The target is DksA, a bacterial transcription factor that binds RNA polymerase.

Target sequence: MSRASLSLLDLAGVKPYQMKKDEEYMNEEQILHFRKILNAWHEQIVEEASRTVAHMQDEVTNFPDPADRATQEEEFSLELRNRDRERKLMKKIEATLKKLDTDDFGYCDCCGEEIGIRRLEARPTADLCIDCKTLAEIREKQVAG

The binder is a 63-residue minibinder with two helices joined by a loop.

Starting sequence: DSDDDDEAEEAEEERRKAMLREILAELQELLKAFKEKGGNITSDDLDKIVKAQDIIYKILKSQ

A model of the two together, with the target as the first chain:
């Protein structure tokens, strides 16, 4: 049944993809499916960006007294981290949409294996299969500390 | 405690407000551009929002 990945499917107005017998991986129907998901996700981030600008305009107009500034600082700090995350996510969505326009979408950048429909429905911007992603995360932990 | 300290603090606060008003003007242009672009907003456009938020955050931390 539904998981967190269905929130992206619901946003795009699509159901989980049902594989057909002897269907080729990343055929036109599958590519259309993921294009709908990525476009819907892109539109959501654009809408949130517009609300963020309006909220920032309101906050700047009503700059708080020093006694309230610490609370506003914490709120802005969280918003900044969220927007920085969304900017990075948007960059990945743009790169993924370019892959959809070529024959590169759906294959691991590291080993060339299929990433898989279900993994891509949960993480449409994934560029590594689960094995290569796991190895990369291990290497990151060792370098960071 | 001195009048000079109070005047310096007020001058710094007015400087911060002036900087925030300049950022507000840029945010208004961003919002207008977002509406005109419709769904064609890019990561470069979001970068401008992140930069504006970072400046506001630094102003709020500045006492």
């Amino acid at each position: 049944m539904s998981r967190a990945s269905l929130s992206l499917l619901d946003l795009a107005g699509v159901k989980p993809y049902q594989m057909k017998k002897d269907e080729e991986y990343m055929n036109e129907e599958q590519i259309l499916h993921f294009r709908k998901i990525l476009n819907a996700w892109h539109e959501q981030i654009v809408e949130e960006a517009s609300r963020t600008v309006a909220h920032m305009q309101d906050e700047v107009t009503n700059f708080p007294d020093p006694a309230d500034r610490a609370t506003q600082e914490e709120e802005f700090s969280l918003e900044l981290r969220n927007r920085d995350r969304e900017r990075k996510l948007m960059k990945k969505i743009e790169a993924t949409l370019k892959k959809l326009d070529t024959d590169d979408f759906g294959y691991c950048d590291c080993c060339g294996e299929e990433i898989g429909i279900r993994r891509l429905e949960a993480r449409p911007t994934a560029d590594l299969c689960i094995d290569c992603k796991t190895l990369a995360e291990i290497r990151e932990k060792q370098v960071a500390g | 405690d001195s009048d000079d300290d109070d005047e310096a603090e007020e001058a710094e606060e007015e400087r911060r407000k002036a900087m925030l008003r300049e950022i507000l003007a840029e945010l208004q242009e961003l919002l207008k551009a977002f509406k005109e672009k419709g769904g064609n907003i890019t990561s470069d456009d979001l970068d401008k929002i992140v930069k504006a938020q970072d400046i506001i955050y630094k102003i709020l931390k500045s006492q």

The site on DksA is a long, mostly helical surface running from H42 to E94. It offers nonpolar side chains, including V46, A49, V53, M56, V60, F76, L80 and M90, among charged ones such as R69, E73, R83 and R87. Every structure here is computed, and every verdict on binding is a prediction from the modelled interface, not a measurement. Each step makes two mutations in the current lead, the best design so far, and is judged against it.

## Step 1: positions 27 and 50

With L to Q at position 27 and V to A at position 50, predicted affinity is far lower than the starting design's. The binder's L27 rests against target V53, M56 and Q57, and its V50 against R83 and R87. The variant has no reliable modelled pose. Making one contact polar while shrinking the other probably costs nonpolar burial, though their shares cannot be separated.

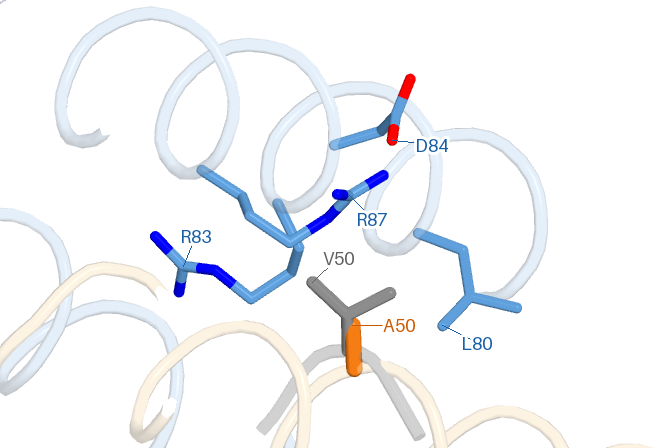
V to A at position 50 near target R83 and R87, with the old side chain gray, the new one orange and target residues blue. In every panel, a dashed line is a polar contact in that particular model; the text goes by what most predictions agree on, which may be fewer bonds.

## Step 2: positions 13 and 46

The predicted effect on binding of E to I at position 13 and L to D at position 46 is strongly unfavorable. The binder's E13 forms a salt bridge with target R69, which isoleucine cannot keep. Its L46 lies against target R87 and M90, where a short, charged aspartate may be costly to bury. The variant cannot be placed with confidence, so these reasons are inferences.

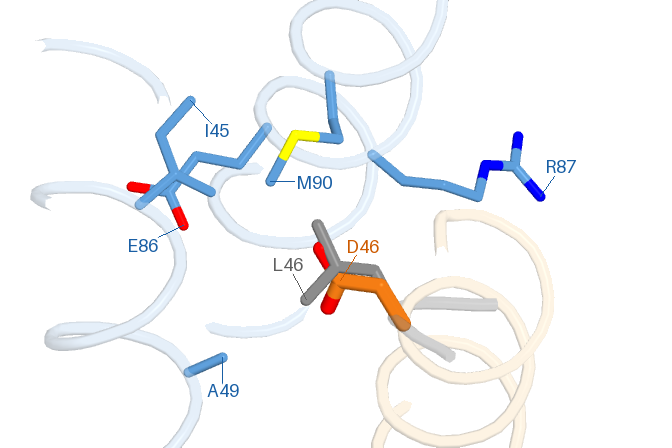
L to D at position 46, overlaid on the earlier pose near target E86, R87 and M90.

## Step 3: positions 20 and 59

There is reason to expect that L to A at position 20 and I to M at position 59 weaken binding. Both original side chains touch target F63, and the binder's L20 also reaches V60. Alanine is much shorter and methionine more flexible, so this patch may be less well covered, but the variant's pose is too uncertain to tell.

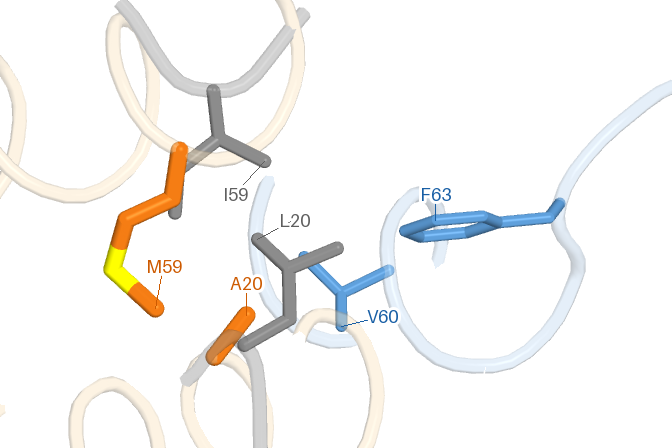
L to A at position 20 and I to M at position 59, with target V60 and F63.

## Step 4: positions 27 and 34

Once L to M at position 27 and F to H at position 34 are made, the predicted interaction is undermined. Methionine keeps position 27 nonpolar but changes the shape offered to target V53, M56 and Q57. Histidine puts a smaller, more polar ring where the binder's F34 meets target A49 and S50. Either could spoil the fit, and no trustworthy pose emerges.

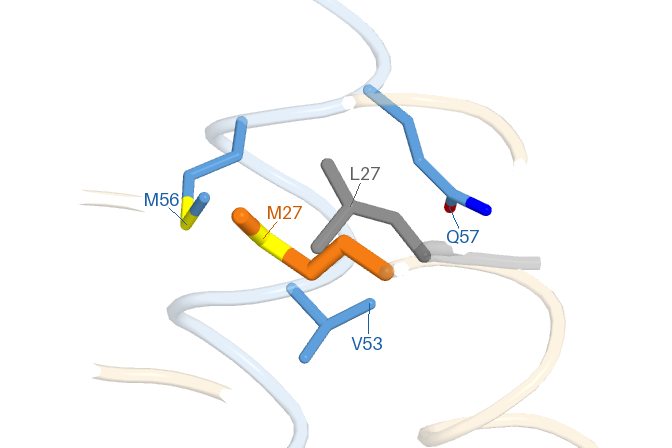
L to M at position 27, overlaid on the earlier pose beside target V53, M56 and Q57.

## Step 5: positions 13 and 31

After E to K at position 13 and L to I at position 31, the modelled interface is plausibly less stable. Lysine replaces the salt bridge partner of target R69 with a like charge. Isoleucine moves the side chain's branch closer to the backbone where the binder's L31 meets target S50, V53 and Q57. Repulsion is a reasonable suspect, but the variant's placement is unresolved.

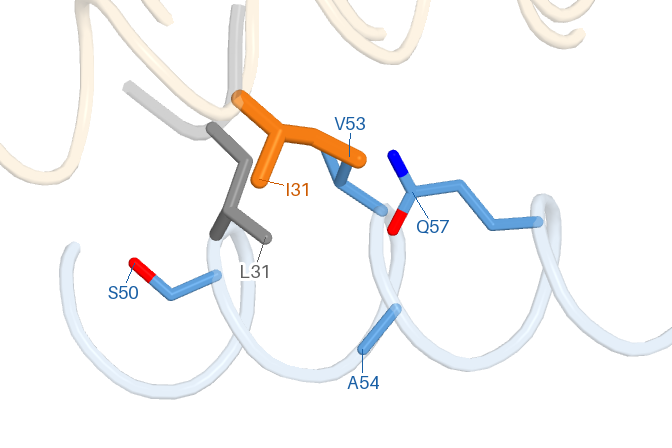
L to I at position 31, overlaid on the earlier pose near target S50, V53 and Q57.

## Step 6: positions 28 and 58

Next come Q to N at position 28 and K to Q at position 58, and predicted affinity improves. The binder's Q28 only grazes target Q57, whereas the shorter N28 forms a hydrogen bond with it. Position 58 has no lasting target contact in either form. Elsewhere, binder I49 gains target M56 and binder Y57 gains F76. The better-placed amide and added packing may both help. This variant becomes the current lead, carrying both mutations forward.

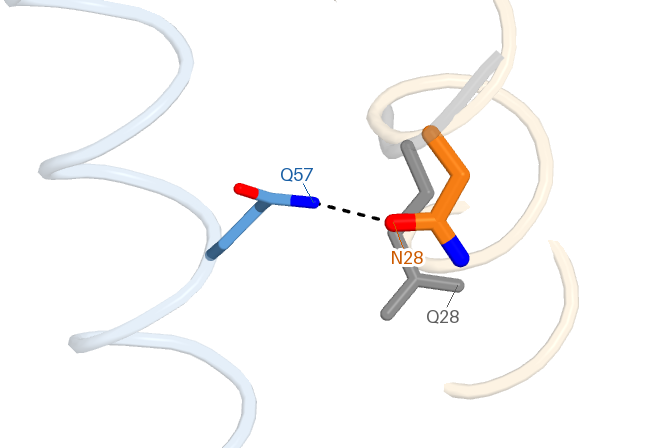
Q to N at position 28 beside target Q57.

## Step 7: positions 31 and 49

With L to K at position 31 and I to K at position 49, affinity for the target appears far lower in the prediction. Both original side chains lean on target V53, and the binder's I49 also meets M56 and R83. No dependable pose remains. The likely difficulty is burying positive charges against a nonpolar patch, with an arginine close by.

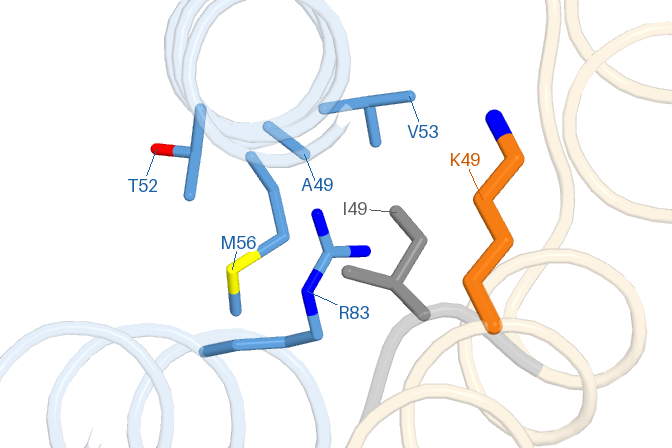
I to K at position 49 near target V53, M56 and R83.

## Step 8: positions 41 and 53

For I to A at position 41 and Q to L at position 53, the computed call on binding is favorable. The binder's Q53 touches target M56 and L80 and hydrogen bonds to E79. Leucine gives up that bond but nestles among M56, F76, E79, L80 and R83, a largely nonpolar setting that plausibly suits it better.

In the binder's loop, A41 only brushes target H42, V46 and M90, where I41 had a backbone hydrogen bond to H42 and firm contact with V46. Binder L46 gains target R83 and E86, while L20 loses V60 and F63 and L24 loses Q57. Neither mutation is tested alone, and both pass into the new lead.

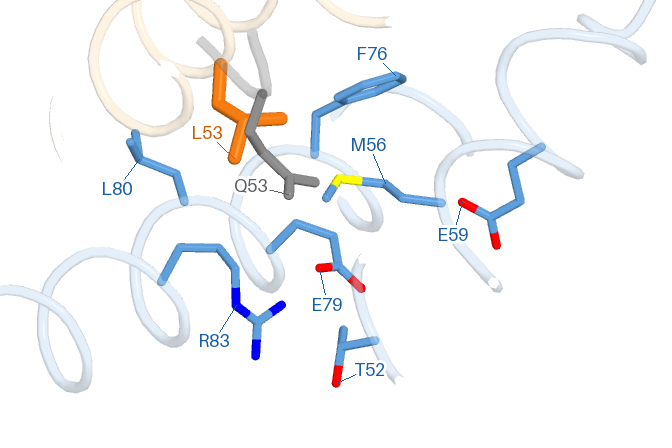
Q to L at position 53 among target M56, F76, E79, L80 and R83.

## Step 9: positions 24 and 38

Binding is expected to be weaker with L to W at position 24 and G to K at position 38. The binder's L24 now touches target V60, F63 and F76, and tryptophan, despite its size, loses F63. Position 38 only skims target V46 before and after. The bulky ring may fit poorly, or the loop may miss glycine's flexibility.

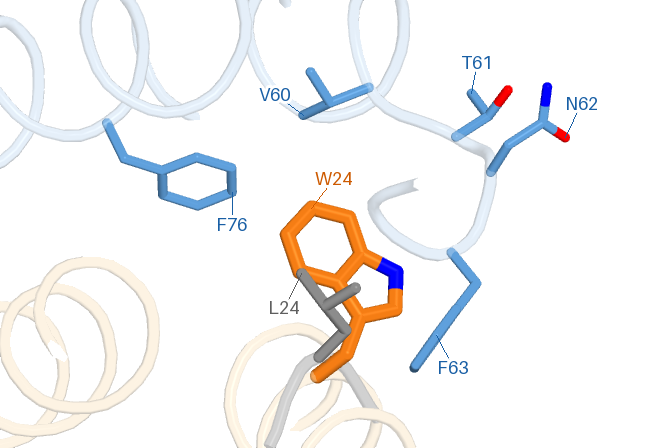
L to W at position 24 near target V60, F63 and F76.

## Step 10: positions 46 and 61

With L to M at position 46 and K to Y at position 61 in place, the modelled interaction is strengthened. The binder's M46 keeps target R83 and R87, lets go of E86 and reaches A49 and M90, perhaps because an unbranched chain adapts to the space. Binder K61 touches only target E73, whereas Y61 spreads across R69, Q72, E73 and F76. A tyrosine ring can cover both an aromatic neighbor and the stems of polar side chains.

Nearby contacts shift too: binder F34 gains target M90, while L53 loses F76 and E79. The credit belongs to the pair, and both mutations join the current lead.

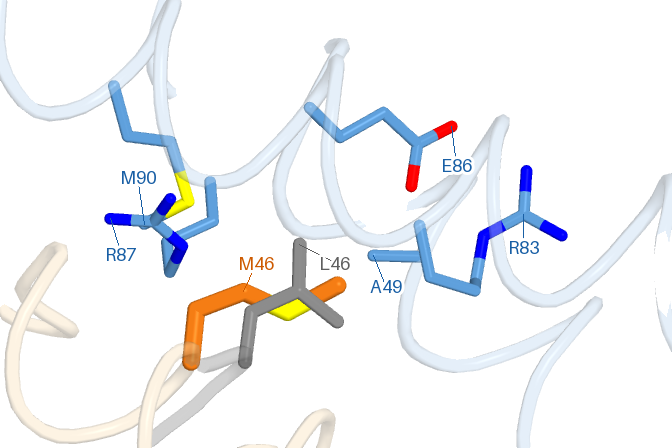
L to M at position 46 among target A49, R83, R87 and M90.

## Step 11: positions 16 and 61

Following R to Q at position 16 and Y to K at position 61, the predicted interface is plausibly less stable. Glutamine removes a like charge near target R69 but makes no steady contact. Lysine retains only target E73 from the tyrosine's broad footprint, and binder L27, L31 and K35 also lose contacts. Any electrostatic relief seems not to offset the losses.

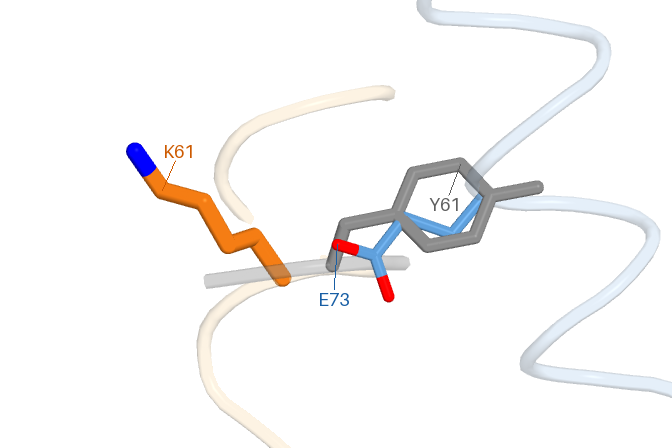
Y to K at position 61 near target E73, with the old binder overlaid on the new pose.

## Step 12: positions 31 and 56

L to A at position 31 and I to V at position 56 leave predicted affinity about the same. The binder's A31 makes only glancing contact with target V53 and Q57, where L31 sat firmly against V53 and A54. Its V56 keeps the isoleucine's contacts with target V60 and F76. Smaller nonpolar residues seem tolerable here, but the current lead stays.

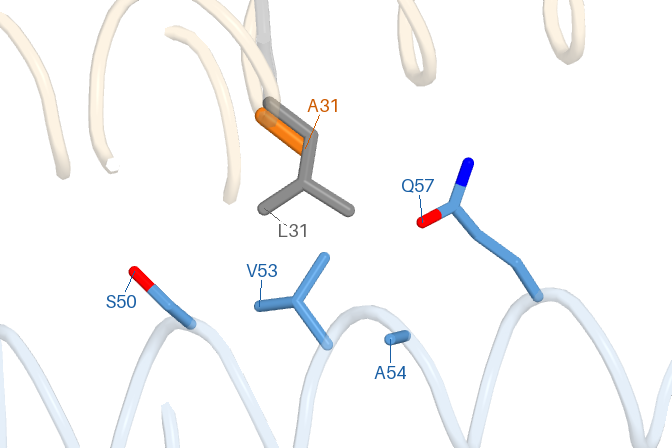
L to A at position 31 near target V53, A54 and Q57.

## Step 13: positions 55 and 61

With I to Q at position 55 and Y to K at position 61, modelled affinity is seemingly about level with the current lead's. Position 55 stays off the target, and binder K61 hardly reaches target E73. Elsewhere, binder E13 regains its salt bridge with R69, V50 gains R87 and L53 gains F76, while Y57 and L60 lose hydrogen bonds. The gains may compensate, so the tyrosine appears dispensable in some settings. Neither mutation is kept.

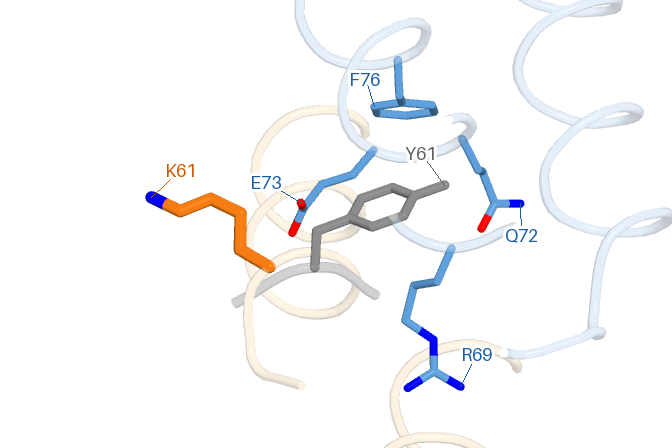
Y to K at position 61 near target R69, Q72, E73 and F76.

## Step 14: positions 39 and 54

The prediction for G to P at position 39 and D to A at position 54 is strongly unfavorable to binding. The binder's G39 makes a backbone hydrogen bond to target H42, while P39 merely brushes H42 and E43. Proline lacks a backbone NH and restricts loop geometry, either of which could explain the lost bond. Position 54 remains in marginal contact with target L80.

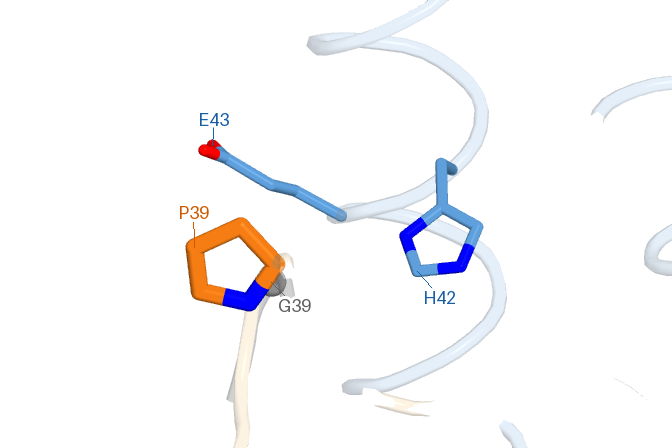
G to P at position 39 beside target H42 and E43.

## Step 15: positions 54 and 60

D to A at position 54 and L to V at position 60 are expected to make binding neither stronger nor weaker. Alanine again only skims target L80. Valine keeps the backbone hydrogen bond to target R69 and trades contact with target V60 for F63. The current lead is unchanged. Since A54 is tolerated here, proline is the likelier cause of the loss in step 14.

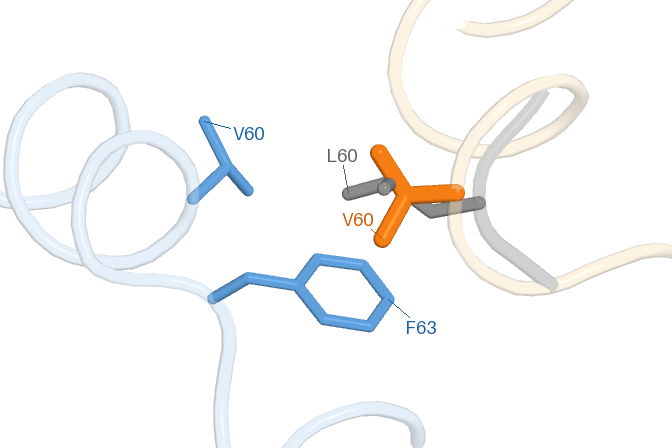
L to V at position 60 near target V60 and F63.

## Step 16: positions 16 and 21

Once R to Q at position 16 and R to E at position 21 are made, the predicted interaction is severely undermined. Neither new residue holds a target contact, and the old ones offer only the like charge of binder R16 near target R69. Binder L31, F34 and A41 lose contacts with target A54, A49 and V46, respectively. The contacts do not readily explain so large a drop.

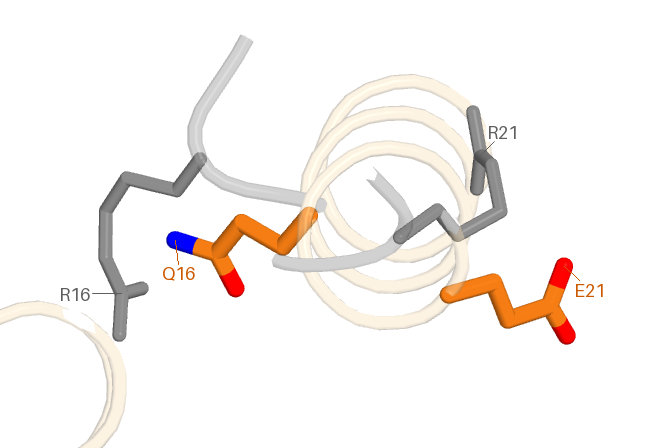
R to Q at position 16 and R to E at position 21, with no target residue close enough to draw.

## Step 17: positions 34 and 61

After F to V at position 34 and Y to K at position 61, the modelled interface looks much less stable. The binder's F34 spans target V46, A49 and M90, but valine reaches only V46. Lysine again makes little contact with target E73. Because the same lysine is tolerated in step 13, suspicion falls on position 34, or on losing both aromatic rings together.

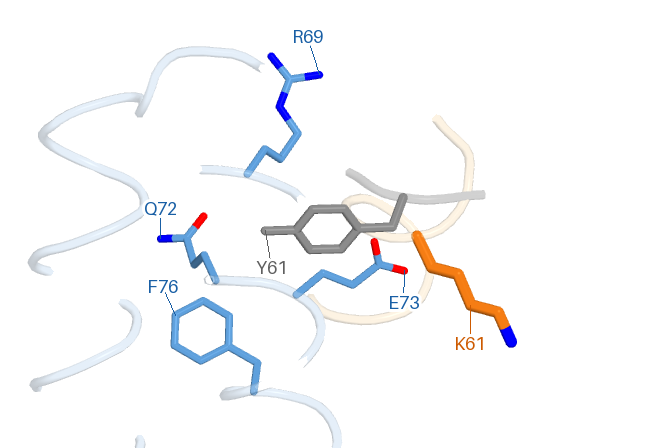
Y to K at position 61 alongside target R69, Q72, E73 and F76.

## Step 18: positions 35 and 47

With K to T at position 35 and D to I at position 47, predicted affinity worsens sharply. The binder's K35 lies against target S50, and its D47 forms a salt bridge with R87. Isoleucine cannot pair with that charge, and threonine is shorter and less suited to a helix. Either may matter, but the variant yields no convincing pose.

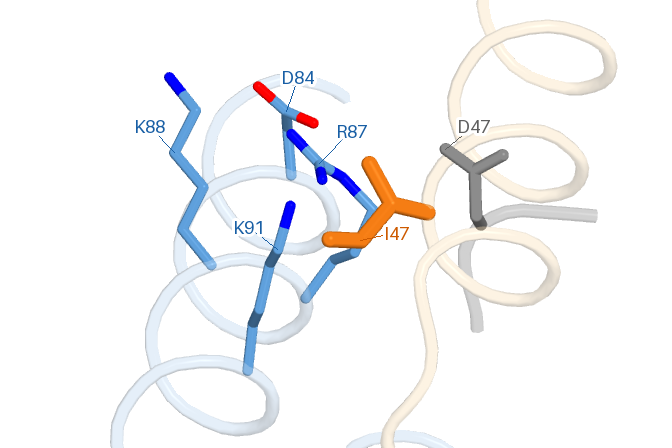
D to I at position 47, overlaid on the earlier pose near target D84, R87 and K91.

## What the predictions favor

The best design overall is the lead from step 10, carrying N28, A41, M46, L53, Q58 and Y61. Its modelled interface is confident, and it is predicted to bind far better than the start.

Final sequence: DSDDDDEAEEAEEERRKAMLREILAELNELLKAFKEKGGNATSDDMDKIVKALDIIYQILYSQ

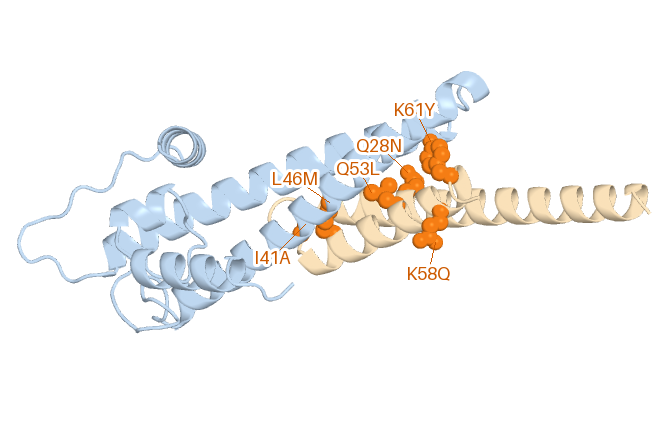
The final complex, with the target pale blue, the binder pale orange and side chains that differ from the start as orange spheres.

The predictions favor a continuous, largely nonpolar binder face, though paired mutations leave individual contributions uncertain. At one end, a large aromatic at binder position 34 and methionine at 46 cover target A49 and M90. In the middle, aliphatic side chains at binder positions 24, 27, 49, 50, 53 and 56 line the surface around target V53, M56, V60, F76 and R83. At the other end, tyrosines at binder positions 57 and 61 lie over target E73 and F76, with the second more negotiable than its footprint suggests.

Polar contacts complete the interface. The binder's loop backbone at G39 and A41 bonds to target H42, its S43 to E94, and its D47 pairs with R87. The N28 hydrogen bond from step 6 does not persist in the final model. Binder positions 31, 54, 56 and 60 appear to accept smaller nonpolar residues.

The predictions argue against charged or polar replacements at binder positions 27, 31, 46 and 49, proline at 39, tryptophan at 24, a smaller side chain at 34, and loss of the acid at 47. They also suggest caution in replacing the binder's arginines at 16 and 21, even though neither makes an evidently helpful contact.